# Nanobody mutations against a DUF2288 domain-containing protein

Target, from a Porticoccaceae bacterium: MDDLRDHLNLETGKISWRELQKHYAAGNVMAVCKGADLIEIAIAFHEDKRSRVESWLSDKTLFEIDDQLALKLHETDAEHWAVVIPPFVLVQET

Starting nanobody, numbered sequentially along the chain: QVQLQESGGGLVQAGGSLRLSCAASGSDEIFISMGWYRQAPGKQREFVAISRNRLIIYAGSVKGRFTISRDNAKNTVYLQMNSLEPEDTAVYYCNVYDRDSGYWGQGTQVTVSA

Computed backbone of the complex, before any changes:
Amino acid sequence: MDDLRDHLNLETGKISWRELQKHYAAGNVMAVCKGADLIEIAIAFHEDKRSRVESWLSDKTLFEIDDQLALKLHETDAEHWAVVIPPFVLVQET
Amino acid sequence: QVQLQESGGGLVQAGGSLRLSCAASGSDEIFISMGWYRQAPGKQREFVAISRNRLIIYAGSVKGRFTISRDNAKNTVYLQMNSLEPEDTAVYYCNVYDRDSGYWGQGTQVTVSA
């Protein structure tokens, strides 16, 4: 059995908003608030843990980046950790 | 070569319903993800509803009104759109992923009149 957490950690990278913007424009980006475990959430996406994902959406741990936040992130060229679980790109500000 | 055929778009009055369909052909593999995105004039594309295996995620703006479903035997994904609002007016795109690649449809126009 592959160790999924280790695999996802290895595939998690740092990306600036400048690079992330194309993924945001495609509609694929979901953000994770600071203080939450990005990799735990990525595991839940990979393993189809629907009720866990819905809970994080409900309490705003996981959220869509709206136009106003996107503008702020663009202005600061904010750096994020990013991991891909197709079709999603999960991101968290560093 | 994967090809996507969207259908079901059109003009509908506010409060009405539409059902979009997207059939995928040209692949022997079951897609891990099938979903719907939309793009209104002057706006960036946003996801609407995505089905990844058993994981289903809706955009906040459509949750409770739209329902995604799949028929894996036909490699087809559907979007049932109820309680449509003028703000739902957009080109709706089908997107599917196999293990390695994503594929996009050409889009179908949905227009909701007041």

All structures here are modeled, so every effect on binding is a prediction rather than a measurement.

1. Following Ser33Glu, Ile50Leu and Asn53Arg, the nanobody is predicted to bind much more weakly than its parent, the starting design. In the parent, CDR1 Ser33 lies against target Pro87, CDR2 Ile50 against Pro87 and Phe88, and CDR2 Asn53 hydrogen-bonds to Asp48. The mutant has no reliable placement on the target, so its contacts are unknown. A charged glutamate may suit the nonpolar proline poorly.

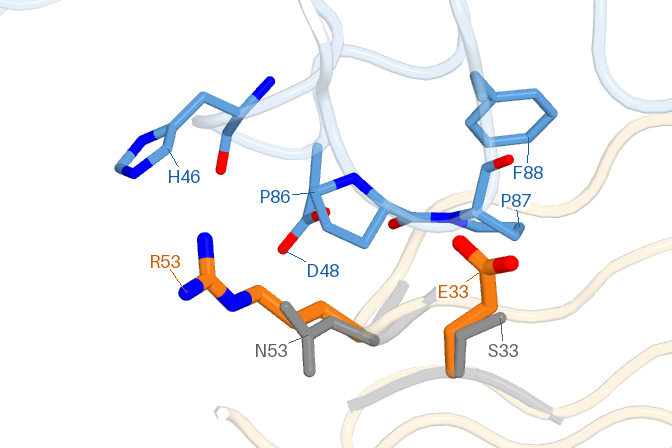
Asn53Arg and Ser33Glu overlaid on the parent pose near target His46, Asp48 and Pro87, with old side chains gray, new ones orange and target residues blue. Only one of the repeated predictions is pictured each time, with dashes for its possible hydrogen bonds; the text counts only contacts that most of the models share.

2. Computed for Ile32Phe, Ile57Met and Arg99Pro: far weaker binding, with no dependable pose. The parent's Ile32 only grazes target Pro86, and Arg99 in CDR3 has no lasting partner. CDR2 Ile57, however, meets a hydrophobic patch of target Phe45, Val53 and Phe88. Flexible methionine may fill it less well, though proline could also distort CDR3.

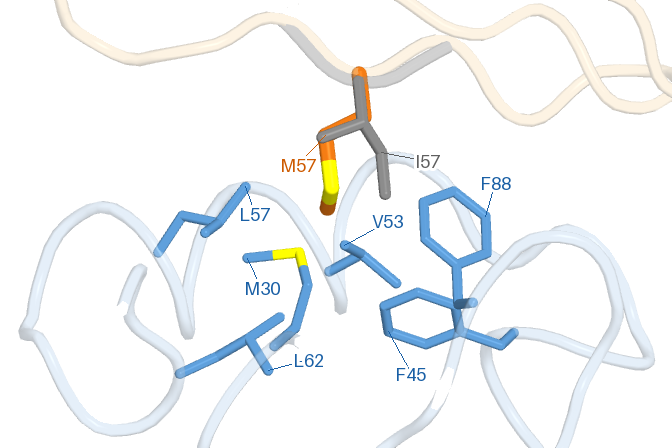
Ile57Met overlaid on the parent pose beside target Phe45, Val53 and Phe88.

3. According to the prediction, the Ser33Asn, Ile57Val, Tyr97Phe mutant binds much worse than the parent. Valine takes a carbon away from the hydrophobic patch, asparagine adds bulk beside target Pro87, and phenylalanine removes the hydroxyl from the CDR3 ring that rests on Pro86 and Pro87. The changes are modest, yet together they leave no credible pose.

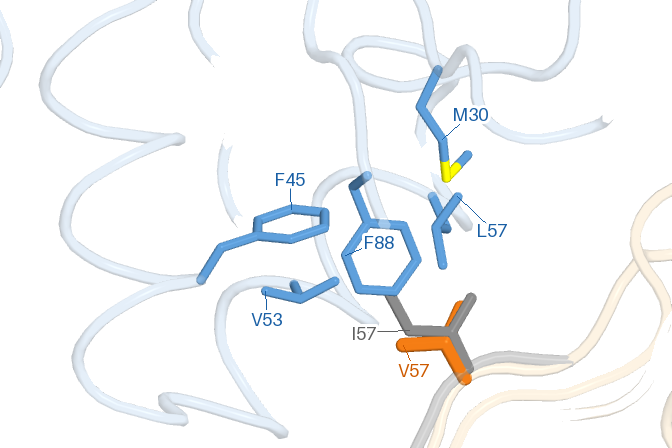
Ile57Val overlaid on the parent pose beside target Phe45, Val53 and Phe88.

4. Following Ile50Ser, Arg52Asn and Asn53Thr, predicted binding falls sharply, and the pose is uncertain. The parent's CDR2 Arg52 hydrogen-bonds to the backbone of target Phe45, His46 and Pro86, forms a salt bridge with Asp48, and leans on Ile85 and Phe88. Asparagine is probably too short to span these partners, while serine gives up nonpolar surface at position 50.

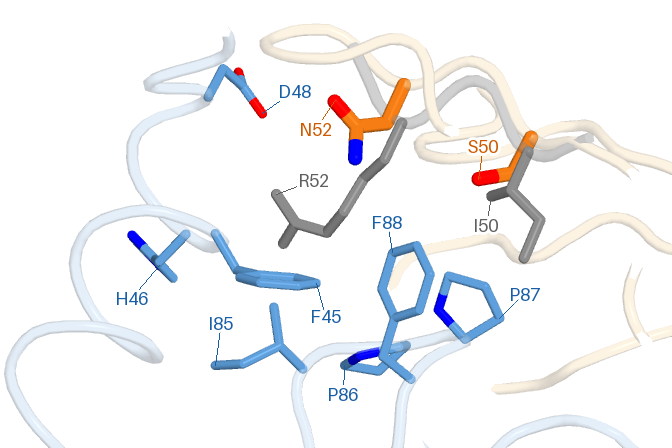
Arg52Asn and Ile50Ser overlaid on the parent pose near target Phe45, Asp48, Pro86 and Phe88.

5. Computed for Ile32Tyr, Arg52Tyr and Ile56Lys: much weaker binding. No trustworthy pose emerges. Tyrosine is large, but lacks the charge and multiple hydrogen-bond donors of Arg52. The parent's CDR2 Ile56 lies along target Arg50, so lysine there may also bring like charges together.

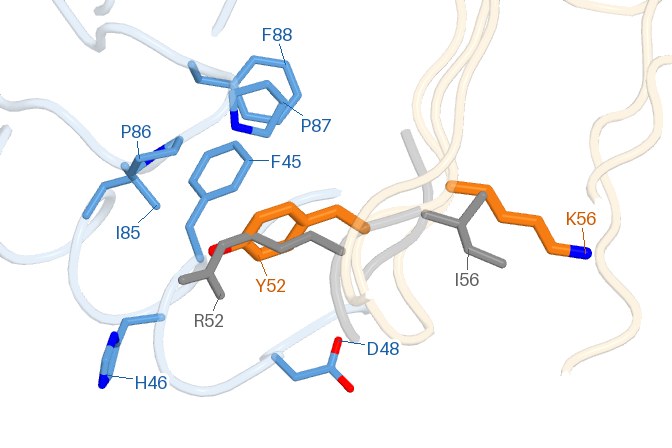
Arg52Tyr and Ile56Lys with target Phe45, His46, Asp48 and Pro86.

6. The Ser33Phe, Arg52Ser mutant is predicted to bind far worse than the parent. The model cannot place it with confidence. Serine is unlikely to reach the target backbone that Arg52 holds, and phenylalanine may crowd target Pro87. Either could account for the loss.

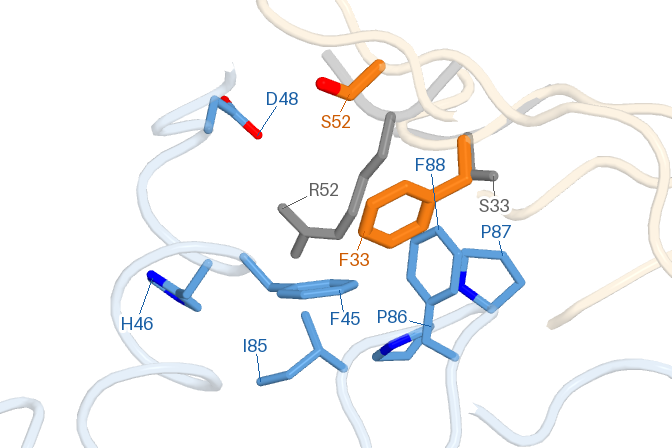
Arg52Ser and Ser33Phe overlaid on the parent pose near target Phe45, Asp48, Pro86 and Pro87.

7. Following Ser33Asn, Asn53Arg and Leu55Met, the nanobody is expected to bind much more weakly, again without a settled pose. The parent's CDR2 Leu55 nestles among target Phe45, Asp48, Arg50 and Val53, and methionine swaps its branched shape for a flexible chain. Both other mutations have appeared in weakened mutants, but never alone, so the cause stays open.

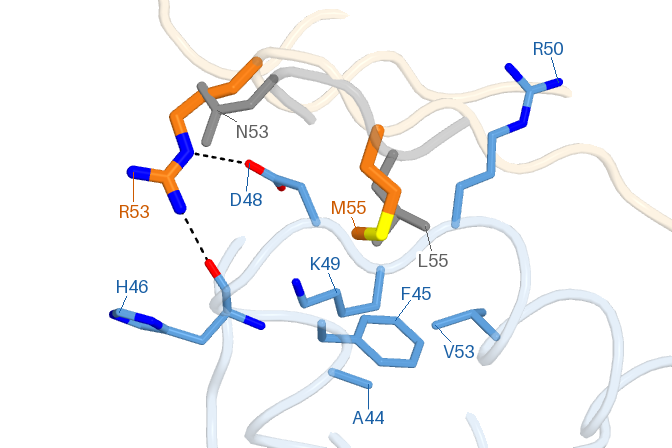
Leu55Met and Asn53Arg with target Phe45, His46, Asp48, Arg50 and Val53.

8. Computed for Ile56Met and Ile57Leu: a large drop in binding. Met56 only brushes target Arg50. The binder's new Leu57 keeps target Phe88 and reaches the target's own Leu57, but leaves Phe45 and Val53. Framework Arg45 also loses its hydrogen bond to the backbone of target Ala26. Leucine and isoleucine are the same size, which suggests that the position of the branch matters here.

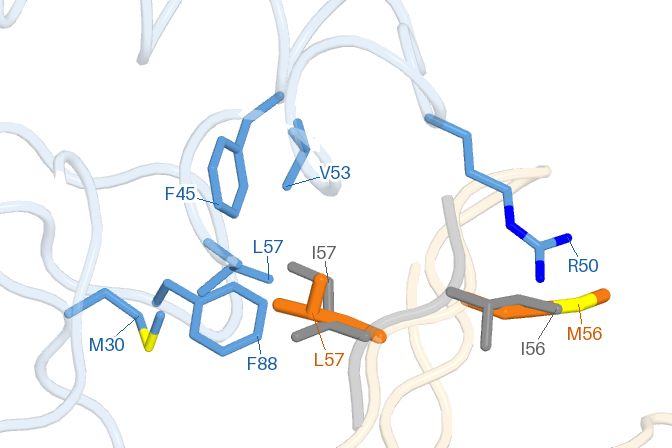
Ile57Leu and Ile56Met with target Phe45, Arg50, Val53, Leu57 and Phe88.

9. According to the prediction, the Tyr97Trp, Arg99Asp mutant binds better than the parent. Trp97 covers target Pro86 and Pro87 as tyrosine did, and its broader ring plausibly stacks better on prolines. Asp99, like the arginine before it, has no stable target contact, though an indirect contribution is possible. The gain comes even though Ser33 draws away from target Pro87 and Asn53 loses its hydrogen bond to Asp48. This mutant becomes the parent.

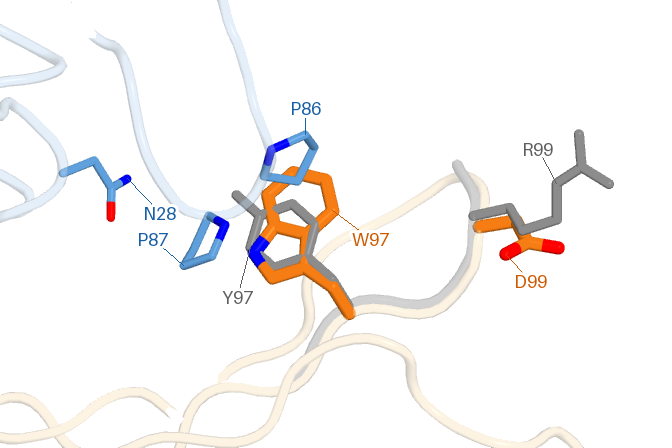
Tyr97Trp and Arg99Asp with target Asn28, Pro86 and Pro87.

10. Following Arg54Leu and Leu55Phe, the new parent's predicted binding weakens greatly. CDR2 position 54 only skims target Asp48 and Arg50 with either side chain. Phe55 retains target Phe45, Asp48 and Arg50 but misses Val53, while binder Ile56 loses Arg50 and Ile57 loses Val53. The ring may be too bulky to let this loop settle.

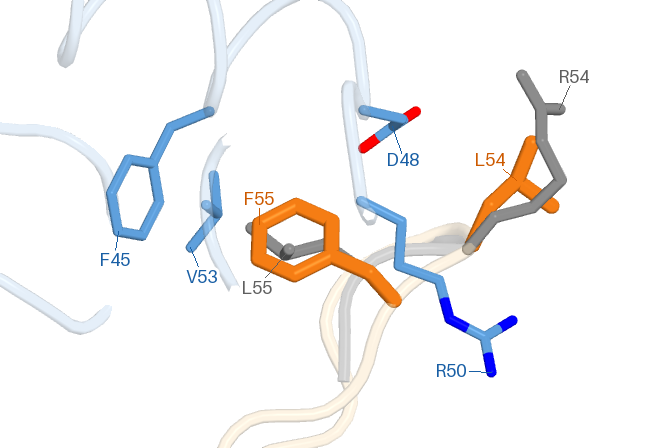
Leu55Phe and Arg54Leu with target Phe45, Asp48, Arg50 and Val53.

11. Computed for Arg52Val, Leu55Tyr and Ile56Gln: far weaker binding, with the pose unresolved. Valine's side chain cannot supply the hydrogen bonds that Arg52 makes to the backbone of target Phe45 and Pro86. Tyrosine also brings another ring to position 55, and glutamine makes the neighbor of target Arg50 polar.

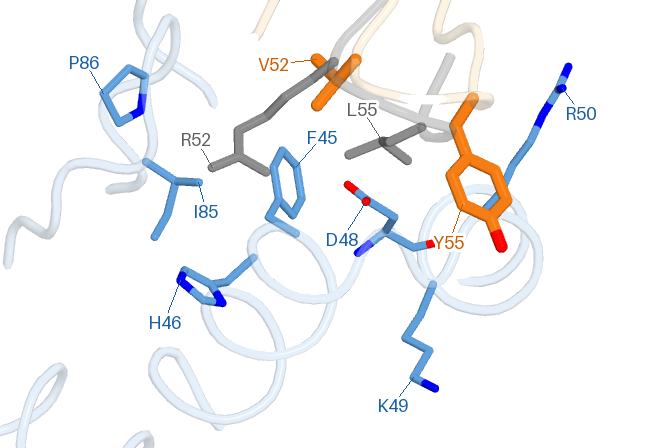
Leu55Tyr and Arg52Val overlaid on the parent pose near target Phe45, Asp48, Arg50 and Pro86.

12. The Ile50Val, Arg54Leu, Ile56Ser mutant is predicted to bind about as well as the parent. Val50 still meets target Pro87 and Phe88. Leu54 now rests on target Asp48 and hydrogen-bonds through its backbone to Asp48 and Arg50. These gains may offset the losses: Ser56 leaves target Arg50, Arg52 gives up its salt bridge, and Leu55 and Ile57 slip off Val53. Since Arg54Leu is tolerated here, Leu55Phe is the likelier cause of the drop in mutant 10. The parent is kept.

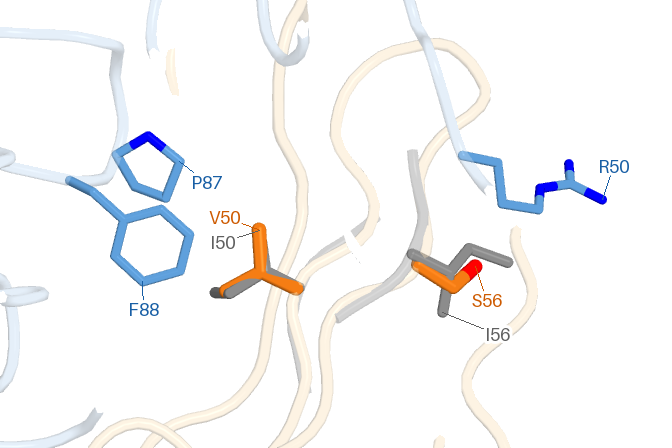
Ile50Val and Ile56Ser with target Arg50, Pro87 and Phe88.

13. Following Ser33Trp, Arg54Tyr and Leu55Arg, modeled binding is much weaker and no convincing pose remains. Arginine at 55 would put a positive charge near target Arg50, where leucine touches nonpolar Phe45 and Val53. The other mutations place large rings where the parent has only glancing contacts.

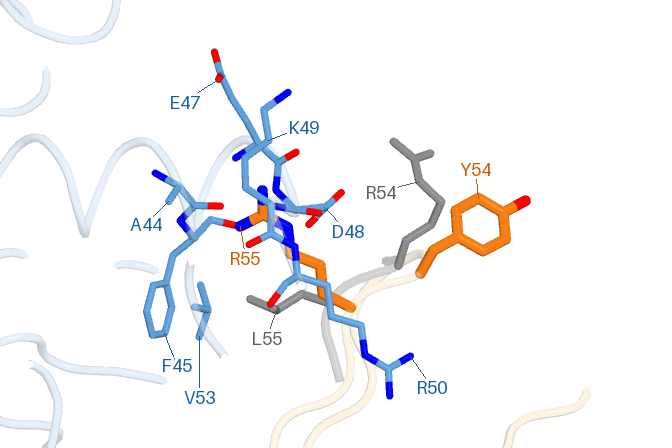
Leu55Arg and Arg54Tyr overlaid on the parent pose near target Phe45, Asp48, Arg50 and Val53.

14. Computed for Leu55Tyr and Ala59Tyr: a steep loss of binding, and no secure placement. The parent's CDR2 Ala59 lies just within reach of target Glu64, and tyrosine may not fit there. The result is also consistent with an aromatic ring being unsuited to the site that Leu55 fills.

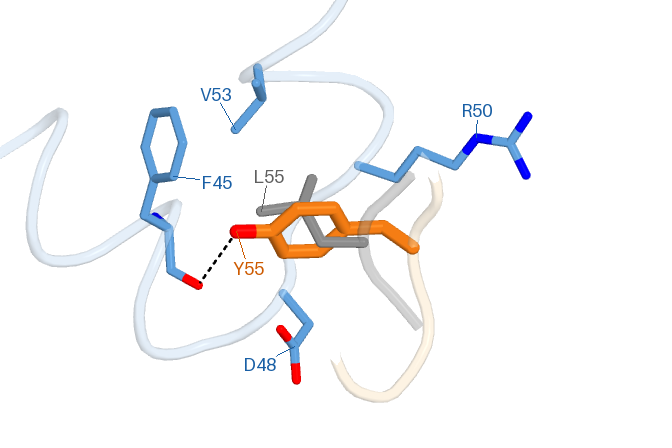
Leu55Tyr with target Phe45, Asp48, Arg50 and Val53.

15. According to the prediction, the Asn53Glu, Leu55Tyr, Ile57Leu mutant binds far worse than the parent. Glu53 sits close to target Asp48, where the negative charges probably repel. Tyr55 and binder Leu57 both lose target Phe45, while Arg52 loses its hydrogen bond to that residue's backbone and its contact with Ile85. Binder Ile32 gains target Pro86, and framework Gln44 trades contact with Ala25 for a hydrogen bond to Tyr24, but these apparently cannot compensate.

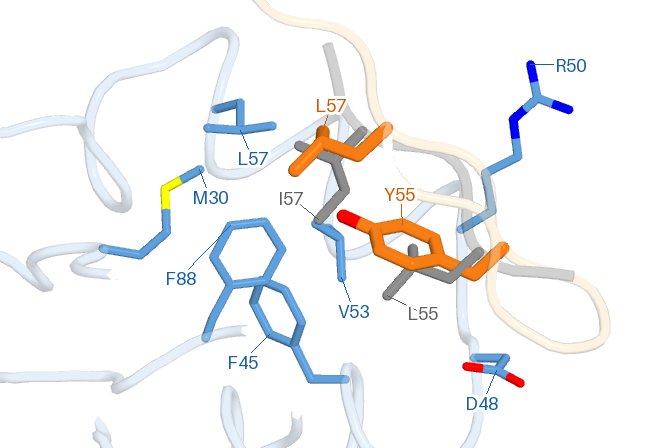
Leu55Tyr and Ile57Leu with target Phe45, Arg50, Val53, Leu57 and Phe88.

16. Following Asn53Asp, Leu55Glu and Ala59Asn, the nanobody is predicted to bind much more weakly, with no well-defined pose. Both Asn53 and Leu55 touch target Asp48 in the parent, so acids at these positions probably repel it. Glutamate is also a poor substitute for leucine against target Phe45 and Val53.

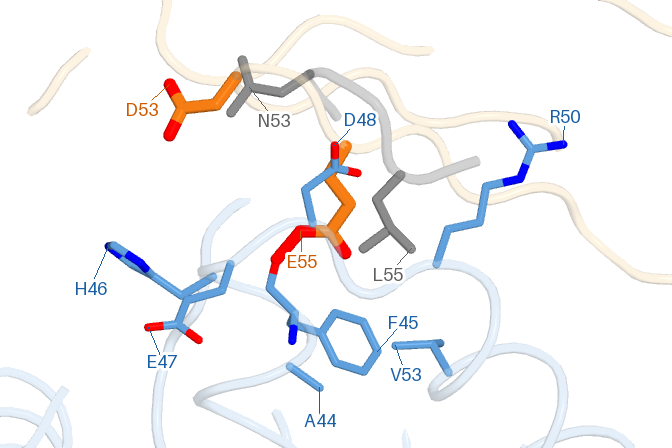
Leu55Glu and Asn53Asp with target Phe45, Glu47, Asp48, Arg50 and Val53.

17. Computed for Arg52Ser and Leu55Val: much weaker binding. The pose is again in doubt. Valine may underfill the site beside target Phe45 and Val53, but every mutant lacking Arg52 has fared this badly, so the loss of its backbone hydrogen bonds could be explanation enough.

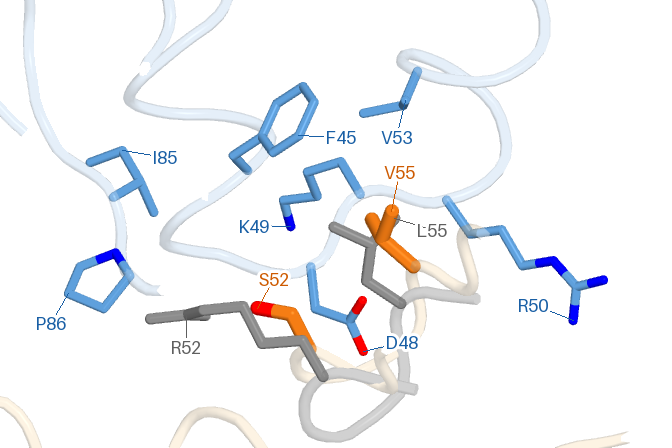
Leu55Val and Arg52Ser with target Phe45, Asp48, Val53 and Pro86.

18. The Ile32Leu, Asn53Arg, Leu55Ile mutant is predicted to bind better than the parent. Leu32 lightly touches target Pro86. Arg53 stays against target Asp48 and adds a hydrogen bond to the His46 backbone, while Ile55 keeps all of leucine's partners and adds Lys49. Binder Arg54 takes over the salt bridge to Asp48 from Arg52 and also hydrogen-bonds to it through the backbone, and Arg52 now lies against Phe45. Framework Tyr37 loses its hydrogen bond to target Asn28, and Ile57 loses Val53. No single mutation can take the credit, but the drops in mutants 1 and 7 evidently depend on more than Asn53Arg alone. These mutations are kept.

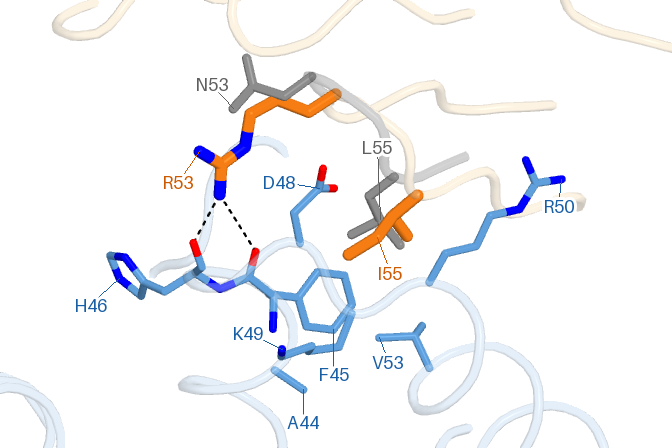
Leu55Ile and Asn53Arg with target Phe45, His46, Asp48, Lys49 and Arg50.

Mutant 18 is the best design overall, with a confidently modeled interface and far stronger predicted binding than the start. It carries Ile32Leu, Asn53Arg, Leu55Ile, Tyr97Trp and Arg99Asp.

Final sequence: QVQLQESGGGLVQAGGSLRLSCAASGSDEIFLSMGWYRQAPGKQREFVAISRRRIIIYAGSVKGRFTISRDNAKNTVYLQMNSLEPEDTAVYYCNVWDDDSGYWGQGTQVTVSA

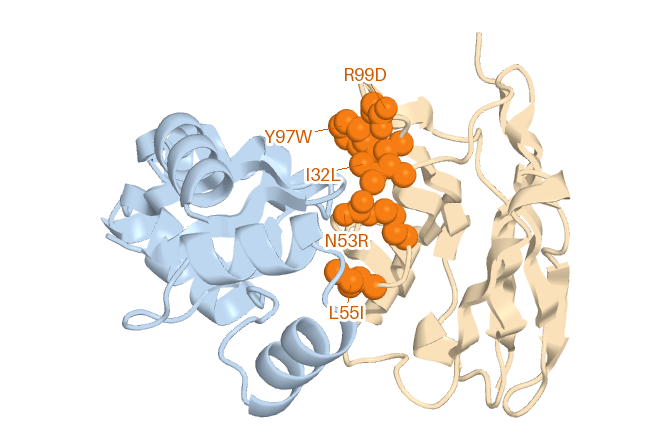
The final complex, with the target pale blue, the binder pale orange and side chains that differ from the start as orange spheres.

Against this target, the predictions favor an interface centered on CDR2. Arginine at binder position 52 bonds to the backbone of target Phe45 and Pro86, and arginines at 53 and 54 suit the region around acidic Asp48. Branched aliphatic side chains cover the nonpolar surface: isoleucine or leucine at 55 against target Phe45 and Val53, isoleucine at 57 against Phe45 and Phe88, and isoleucine or valine at 50 against Pro87 and Phe88. In CDR3, a broad ring at 97, tryptophan in the best design, covers target Pro86 and Pro87. The unmutated framework adds Gln44 and Arg45 along target Tyr24 to Gly27, Phe47 against Met30, Glu64 and Phe88, and Gly60 bonded to Glu64. Binder positions 54 and 56 allow some variation.

The predictions disfavor replacing binder Arg52 or Ile57, enlarging Ser33, putting an acid at 53, and putting a ring or a charge at 55. Since each of these changes comes with other mutations, the cautions rest on recurring patterns rather than isolated tests.